Reshaping a minibinder against a DUF5615 domain

The surface this binder covers belongs to a DUF5615 domain-containing protein from Gemmatimonadales. It is made largely of loops, with some helical residues, and it mixes nonpolar side chains with acidic and basic ones.

The target sequence, which may be one domain of the protein: MRLLADENIPLATVRALRSAGHDVYSAAEANPGAADAVHIERAIREDRLLITFDRDFGELAVRGKERPEAGVLLLRFIPKAAAEVTDLLLALLARSDVKWQGHISIIDGVHVRQRPI

The starting binder, 69 residues long: SLSREEREEAYFWKHPIALGVKRFGTAEEKLRFVKDLRRSVEVPDPVFQAALDPVLAGDPALRELYRGQ

Computed backbone of the complex, before any changes:
């Protein structure tokens, strides 16, 4: 999938997602400290699923007239280790029973709650 | 000092610490969160401290209470 990883997504997770065949833009690698709007605009322009731990960032992404149609994945848990983030995202993105496009998806441990963007 | 890999891990942990601290209104609640998180995560103490230090620098009330430990 085409993904945009917010600054709060571990670089080890980004590397693992790329090894699994995903096209990942990492804000931490490419444009650290850029305003949230810059990352949202890139997700829209490049049709990327936006992945973040930050609730305020996720809410900003769905507020405007232009929205990331590939979707927003909001992680709402505190991991025990960086490897837990890796394992979760690999498993979530491999699910065929979930449509990420057009949704804000809230991940609460093992639970997925979705709303239309 | 920390290896490159340890610095990358500290950079990651800074974000969950900062986001978690933001959810509380008092320094006492923030300190409890930090202590609970430190016990629950699989992170070497020096790496956790390196992640915590920038958060403390931005929160003087929490920093003062933390130092009193």
């Amino acid at each position: 999938m085409r993904l945009l990883a917010d600054e709060n997504i571990p670089l080890a997770t980004v590397r693992a997602l790329r090894s699994a065949g995903h096209d990942v833009y990492s804000a931490a690698e490419a444009n650290p400290g850029a305003a949230d709007a810059v990352h949202i605009e890139r997700a829209i322009r490049e049709d990327r699923l936006l992945i973040t731990f930050d609730r305020d960032f996720g809410e900003l992404a769905v507020r405007g007239k232009e929205r990331p149609e590939a979707g927003v994945l909001l992680l709402r848990f505190i991991p025990k280790a960086a490897a837990e983030v890796t394992d979760l995202l690999l498993a979530l993105l491999a699910r065929s029973d979930v449509k990420w496009q057009g949704h804000i998806s809230i991940i609460d441990g093992v639970h997925v709650r979705q709303r239309p963007i | 000092s920390l290896s490159r890999e340890e610095r990358e891990e500290a950079y990651f942990w800074k974000h969950p610490i900062a986001l978690g601290v933001k959810r509380f209104g008092t320094a006492e609640e923030k300190l409890r969160f930090v202590k609970d998180l430190r016990r629950s995560v699989e992170v070497p103490d020096p790496v956790f401290q390196a992640a915590l230090d920038p958060v403390l620098a931005g929160d003087p009330a929490l920093r003062e209470l933390y130092r009193g430990q």

All structures and outcomes here are computed, so every statement about binding rests on a prediction and none on a measurement. Each variant is made from and compared with the parent, the best design so far. Replacements are always in the binder.

1. Problem: What follows from H to N at position 15, in the first helix? Solution: The predicted effect is negative. A smaller amide replaces the imidazole ring, but neither the starting design nor the variant is placed reliably on the target, so contacts cannot explain the decline. H15 stays.

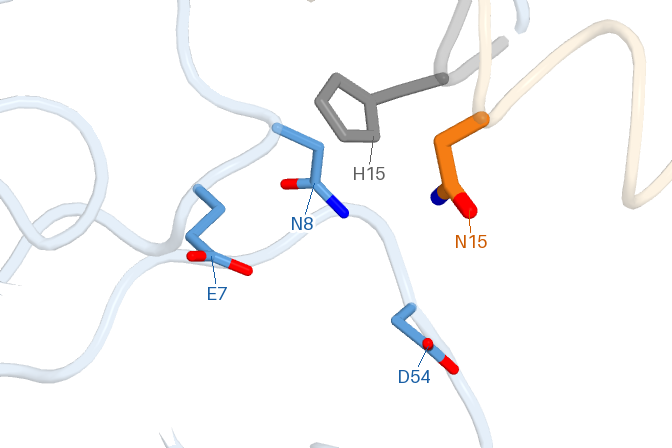
H to N at position 15, with the old side chain in gray, the new one in orange and target E7, N8 and D54 in blue. In every panel, a dashed line is a polar contact in that particular model; the discussion ignores those that don't recur across predictions.

2. Problem: How does V to P at position 43, in a loop, compare? Solution: The predicted effect is neutral. Proline restricts the backbone, yet the binder's placement is uncertain with or without it. The replacement is dropped.

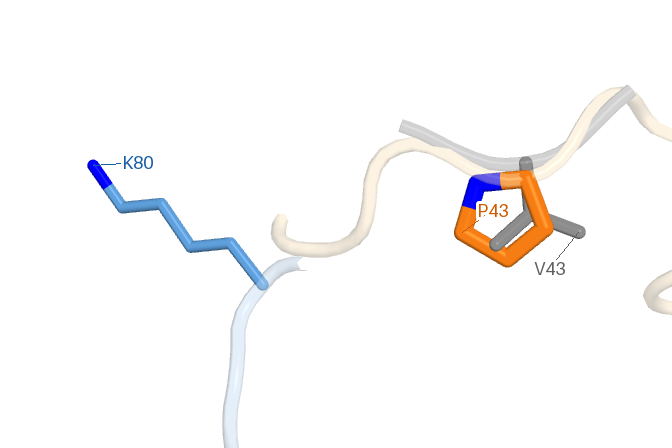
V to P at position 43, shown with target K80.

3. Problem: What comes of L to W at position 19, in the first helix? Solution: Here the predicted effect is about nil. The much larger aromatic side chain leaves the binding arrangement unresolved, and the starting design remains the parent.

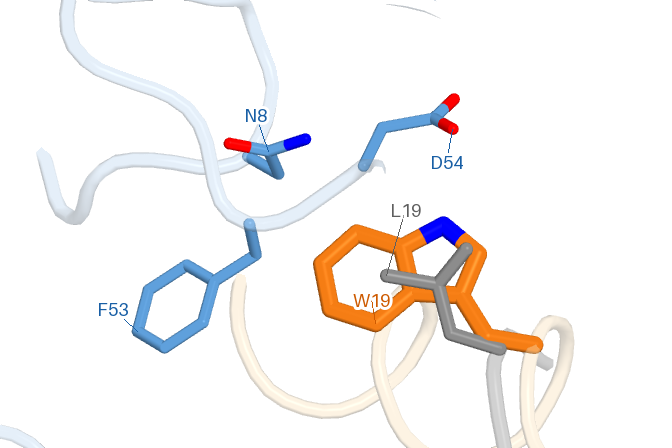
L to W at position 19, with target N8, F53 and D54.

4. Problem: What does W to M at position 13, in the first helix, do? Solution: The predicted effect is positive. The binder now takes a defined position, with M13 just brushing target P79 and A81. Such light contact suggests that the gain comes from removing a bulky ring, since a flexible methionine may fit more easily beside this target loop. This variant becomes the parent.

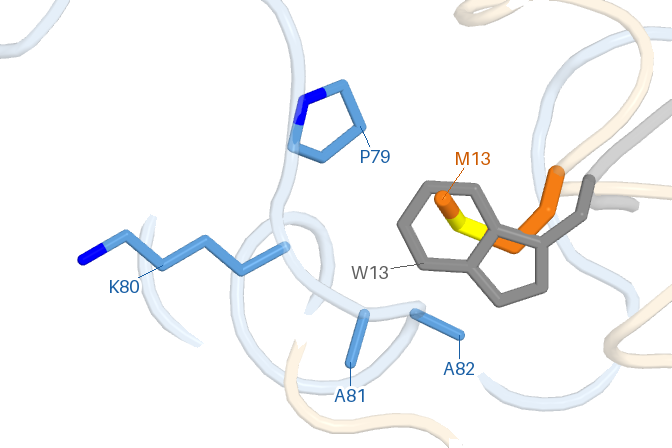
W to M at position 13, with target P79, K80, A81 and A82.

5. Problem: How does F to V at position 12, in the first helix, fare? Solution: Its predicted effect is strongly negative. In the parent, F12 rests against a nonpolar patch formed by target P10, F53, P79, A82 and V85. With valine, no dependable arrangement remains, probably because the short side chain cannot cover that patch. F12 is retained.

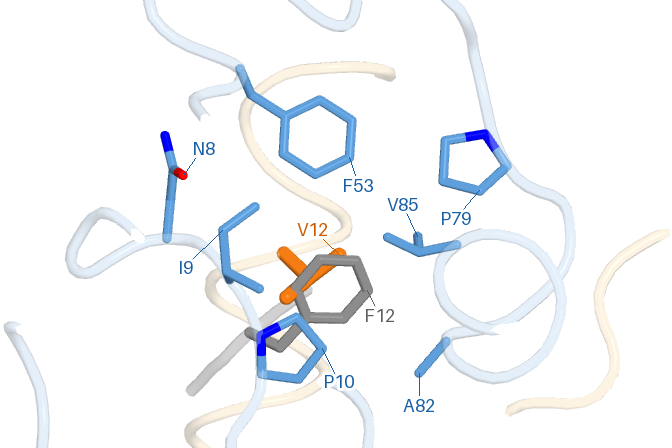
F to V at position 12, with target residues including P10, F53, P79 and V85.

6. Problem: What happens with L to F at position 37, in the second helix, together with E to T at position 42, in a loop? Solution: Together they have a positive predicted effect. F37 keeps the leucine's contact with target I78 and also reaches target K80. E42 lay against that lysine and shared a backbone hydrogen bond with it, whereas T42 has no lasting contact. Elsewhere, binder F12 gains target A81 and binder R23 gains target I78, while binder F12 and L19 lose target F53 and binder E9 loses its packing against target A82. This comparison alone cannot divide the credit. Both replacements are carried forward.

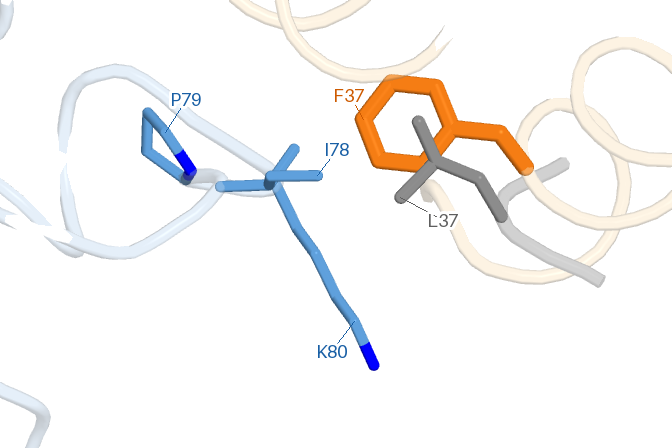
L to F at position 37, with target I78, P79 and K80.

7. Problem: What results from E to D at position 9 plus R to M at position 23, both in the first helix? Solution: The pair's predicted effect is negative. E9 hydrogen-bonds to the backbone of target A82, which the shorter aspartate apparently cannot reach. M23 only grazes target I78, where R23 made fuller contact. Binder H15 gains a hydrogen bond to the backbone of target E7, and binder L19 regains target F53, but these do not compensate. Either replacement could be responsible, and neither is kept.

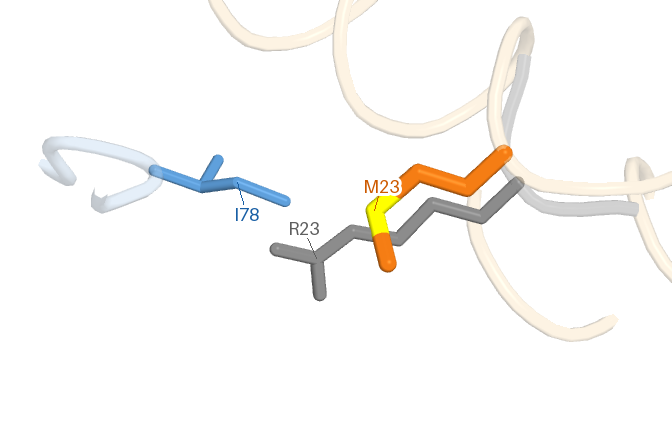
R to M at position 23, with target I78.

8. Problem: What does M to W at position 13 do in the current parent? Solution: The predicted effect is large and negative. M13 only skims target K80 and A81, yet restoring tryptophan makes the binder's placement uncertain again. This supports the inference that a large, rigid ring fits poorly here. M13 stays.

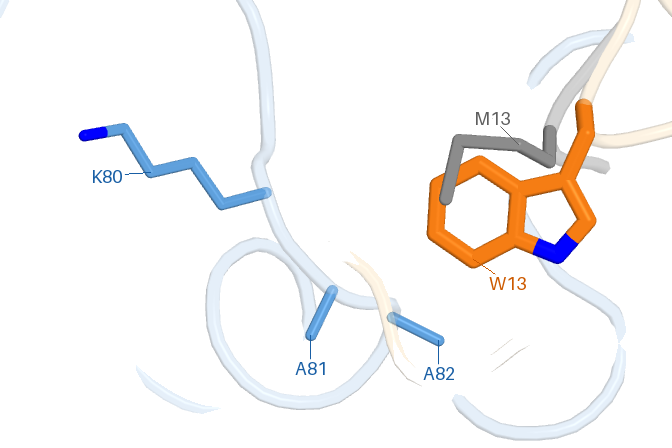
M to W at position 13, with target K80, A81 and A82.

9. Problem: How does F to L at position 12 compare? Solution: It has a strongly negative predicted effect. F12 lies against target P10, P79, A81, A82 and V85, while the leucine variant finds no clear seat. Hydrophobicity alone seems insufficient, and the size and flat shape of the ring probably matter. The parent stands.

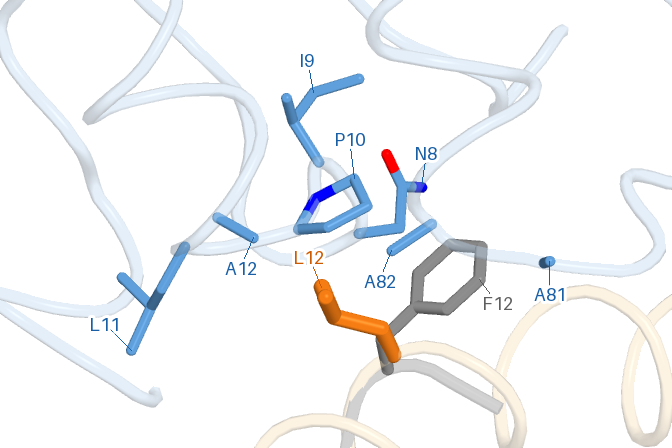
F to L at position 12, overlaid on the parent's pose, with target residues including P10, A81 and A82.

10. Problem: What follows from E to P at position 9? Solution: The predicted effect is sharply negative. Proline cannot supply the side-chain hydrogen bond that E9 makes to the backbone of target A82, and it may also distort the helix a turn before binder F12. The modelled complex becomes unreliable, and E9 is kept.

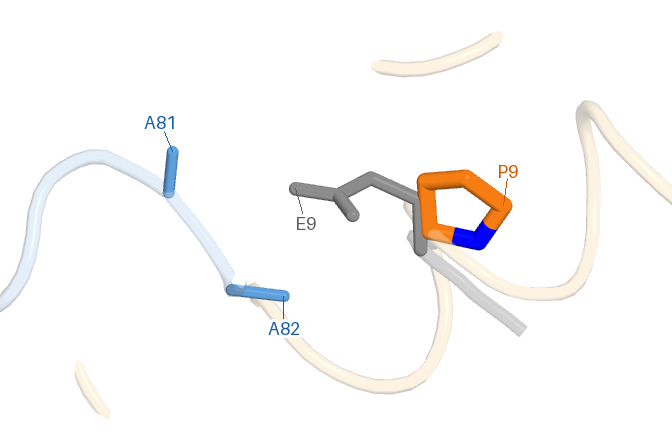
E to P at position 9, overlaid on the parent's pose, with target A81 and A82.

11. Problem: What comes of F to I at position 12 combined with R to Y at position 23? Solution: The combined predicted effect is strongly negative. The parent has F12 on the nonpolar patch and R23 against target I78, but the variant cannot be placed with confidence. Earlier results make the loss of F12 the likelier cause, although the tyrosine's share is unknown. Both replacements are discarded.

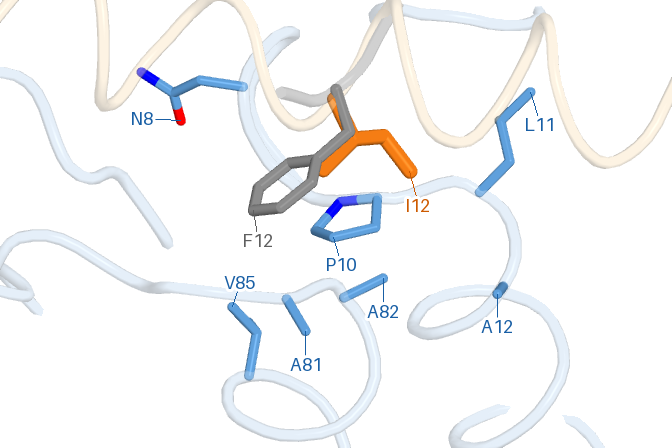
F to I at position 12, overlaid on the parent's pose, with target residues including P10, A82 and V85.

12. Problem: How does F to V at position 12 fare now that the parent carries F37 and T42? Solution: Again the predicted effect is large and negative. Without the ring that spans the patch around target P10 and V85, the binder has no settled position. The replacements elsewhere evidently do not lessen its reliance on F12, which stays.

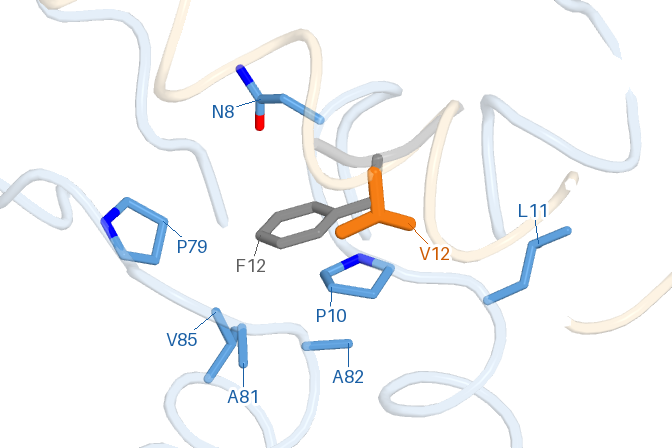
F to V at position 12, overlaid on the parent's pose, with target residues including P10, P79 and V85.

13. Problem: What does F to L at position 37 do on its own? Solution: The predicted effect is neutral. Leucine holds target I78 but gives up target K80. Meanwhile binder M13 meets that lysine, binder T42 forms a backbone hydrogen bond with it, and binder E9 settles against target A82. The ring thus appears dispensable, which points to T42 as the likelier source of the gain in variant 6. The parent keeps F37.

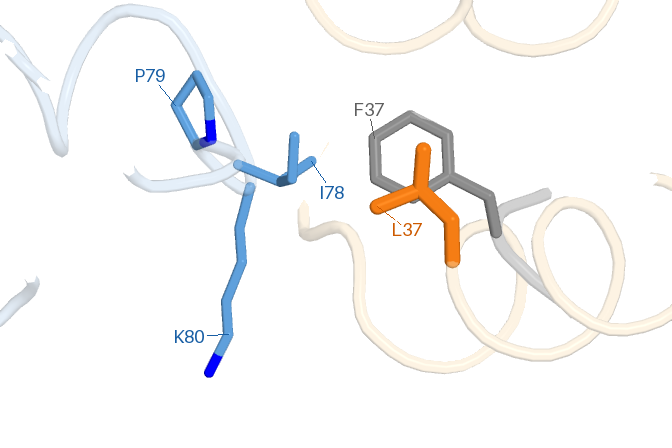
F to L at position 37, with target I78, P79 and K80.

14. Problem: What results from F to K at position 33, in the second helix? Solution: This replacement has a negative predicted effect. F33 makes only glancing contact with target I78, and K33 makes no persistent target contact. The binder shifts, and its F12, R23 and F37 lose target A81, I78 and K80, respectively. F33 may support the binder's own helix packing, a role that suits a charged side chain poorly. It is retained.

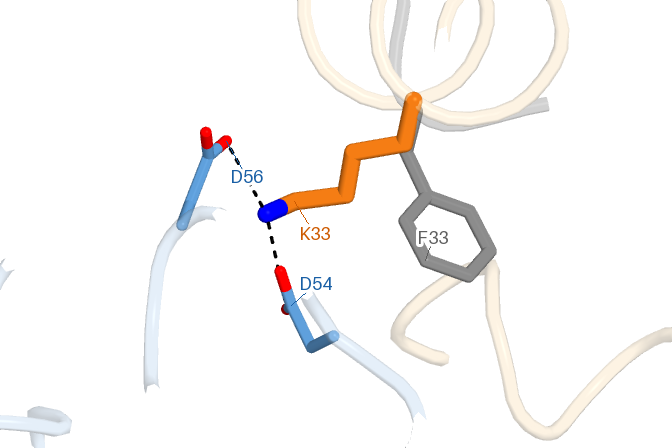
F to K at position 33, with the parent overlaid on the new pose and target D54 and D56 drawn.

15. Problem: How does F to Y at position 12 compare? Solution: The predicted effect is strongly negative. Tyrosine keeps the ring that contacts the nonpolar patch, yet the binder loses its defined placement. The added hydroxyl probably lacks either room or a hydrogen-bonding partner there. The parent is unchanged.

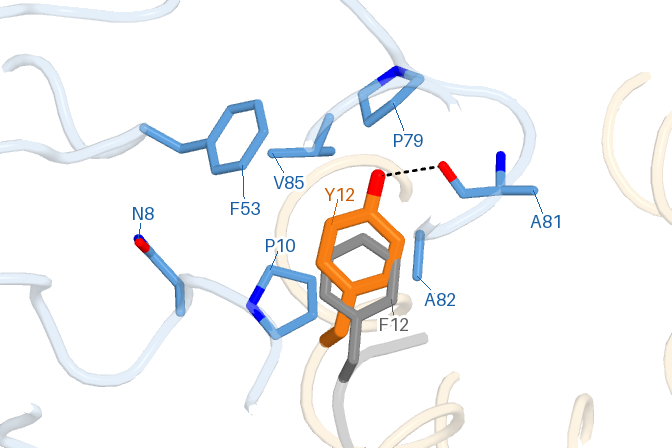
F to Y at position 12, with target residues including P10, F53, P79 and V85.

16. Problem: What happens with V to W at position 41, in a loop? Solution: A large negative effect is predicted. V41 sits against target K80, whose long side chain offers some nonpolar surface. With tryptophan the arrangement becomes uncertain, plausibly because the ring crowds the target loop. V41 stays.

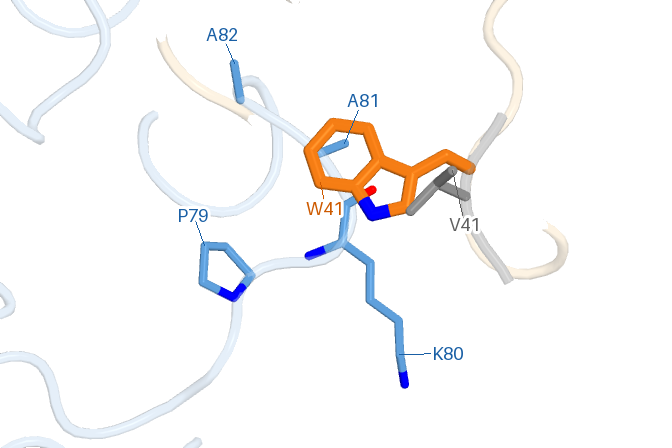
V to W at position 41, with target P79, K80, A81 and A82.

17. Problem: What follows from S to Q at position 1, at the tip of the chain? Solution: The predicted effect is neutral. Neither polar residue engages the target consistently, which fits the lack of change. The replacement is not carried forward.

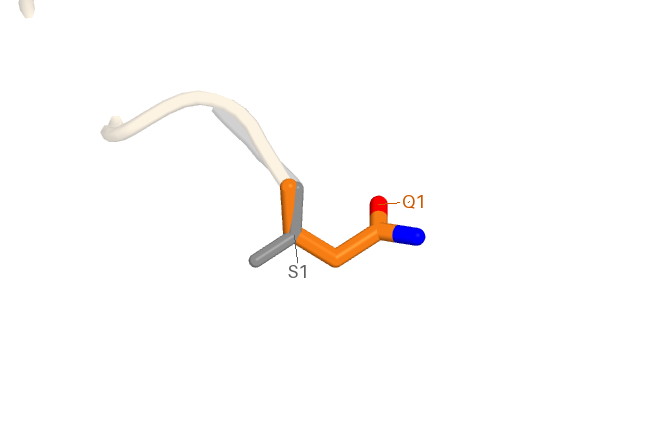
S to Q at position 1, with no target residue near enough to draw.

18. Problem: What does K to R at position 22, in the first helix, do? Solution: Its predicted effect is positive. The charge is preserved, and neither side chain holds a stable contact with the target in this comparison. Binder M13 gains contact with target K80, but the contacts do not clearly explain the improvement. The variant becomes the parent.

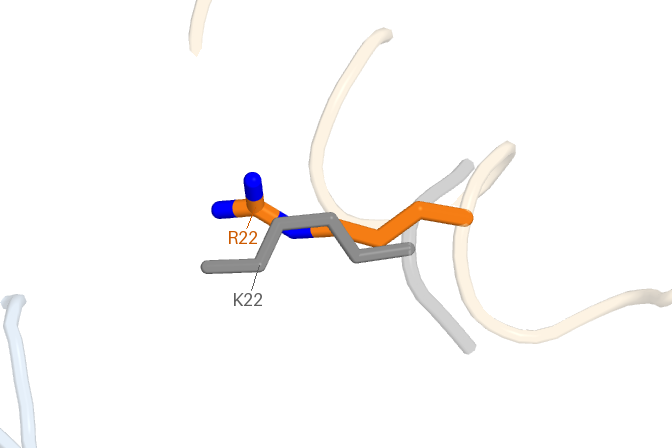
K to R at position 22, with no target residue near enough to draw.

19. Problem: How does P to L at position 16, in the first helix, fare? Solution: The predicted effect is strongly positive. P16 contacts target P79, while L16 reaches both P79 and F53. Binder Y11 now lies against target E7 and hydrogen-bonds to it, and binder F12 trades target A81 for N8. Binder M13 loses target K80, and binder H15 loses target F53. Leucine probably fills the nonpolar surface better, and removing proline may also make the helix more regular. L16 is kept.

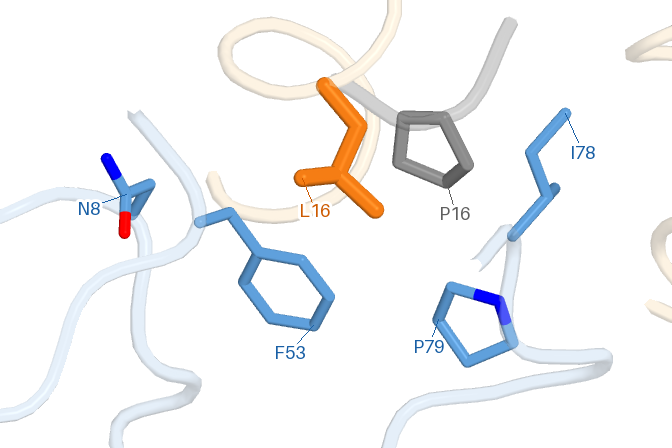
P to L at position 16, with target N8, F53, I78 and P79.

The best design overall is variant 19, which differs from the start by M13, L16, R22, F37 and T42. Its predicted binding is far better than that of the start, and its interface is modelled with confidence.

Its sequence: SLSREEREEAYFMKHLIALGVRRFGTAEEKLRFVKDFRRSVTVPDPVFQAALDPVLAGDPALRELYRGQ

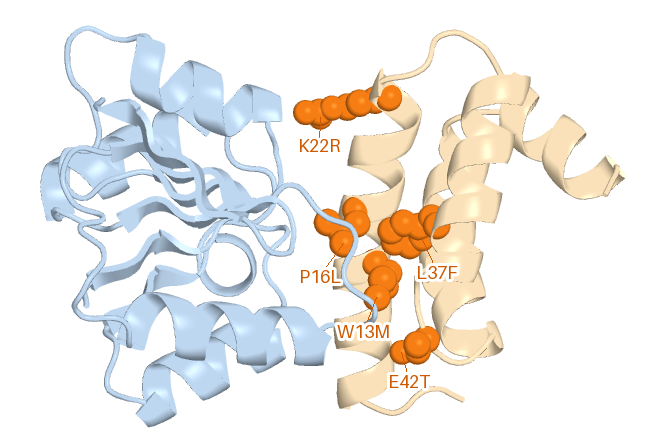
The whole final complex, with the target in pale blue, the binder in pale orange and the side chains that differ from the start as orange spheres.

The predictions favor a helix that lays nonpolar side chains across target P10, F53, P79, A82 and V85. Binder position 12 calls for phenylalanine, with leucine at 16 and a flexible residue such as methionine at 13. Binder L19 extends this face to target N8, F53 and D54. Alongside it, phenylalanine or leucine at 37 covers target I78, while the compact V41 and T42 meet target K80, with T42 hydrogen-bonding to its backbone.

Polar contacts ring this center in the final model. Binder E9 hydrogen-bonds to the backbone of target A82 and binder Y11 to target E7, while binder H15 rests against target E7 and N8. Salt bridges join binder E8 to target R15 and binder R22 to target D54 and D56. Binder R4 and R23 lie near the like charges of target R15 and R55, at an unknown cost.

The predictions disfavor aliphatic residues or tyrosine at binder position 12, tryptophan at 13 or 41, proline at 9 or 16, lysine at 33 and, in the starting design at least, asparagine at 15. They favor a closely fitted phenyl ring on an uninterrupted helix, with modest bulk at 13 and 41 beside the target's K80 loop.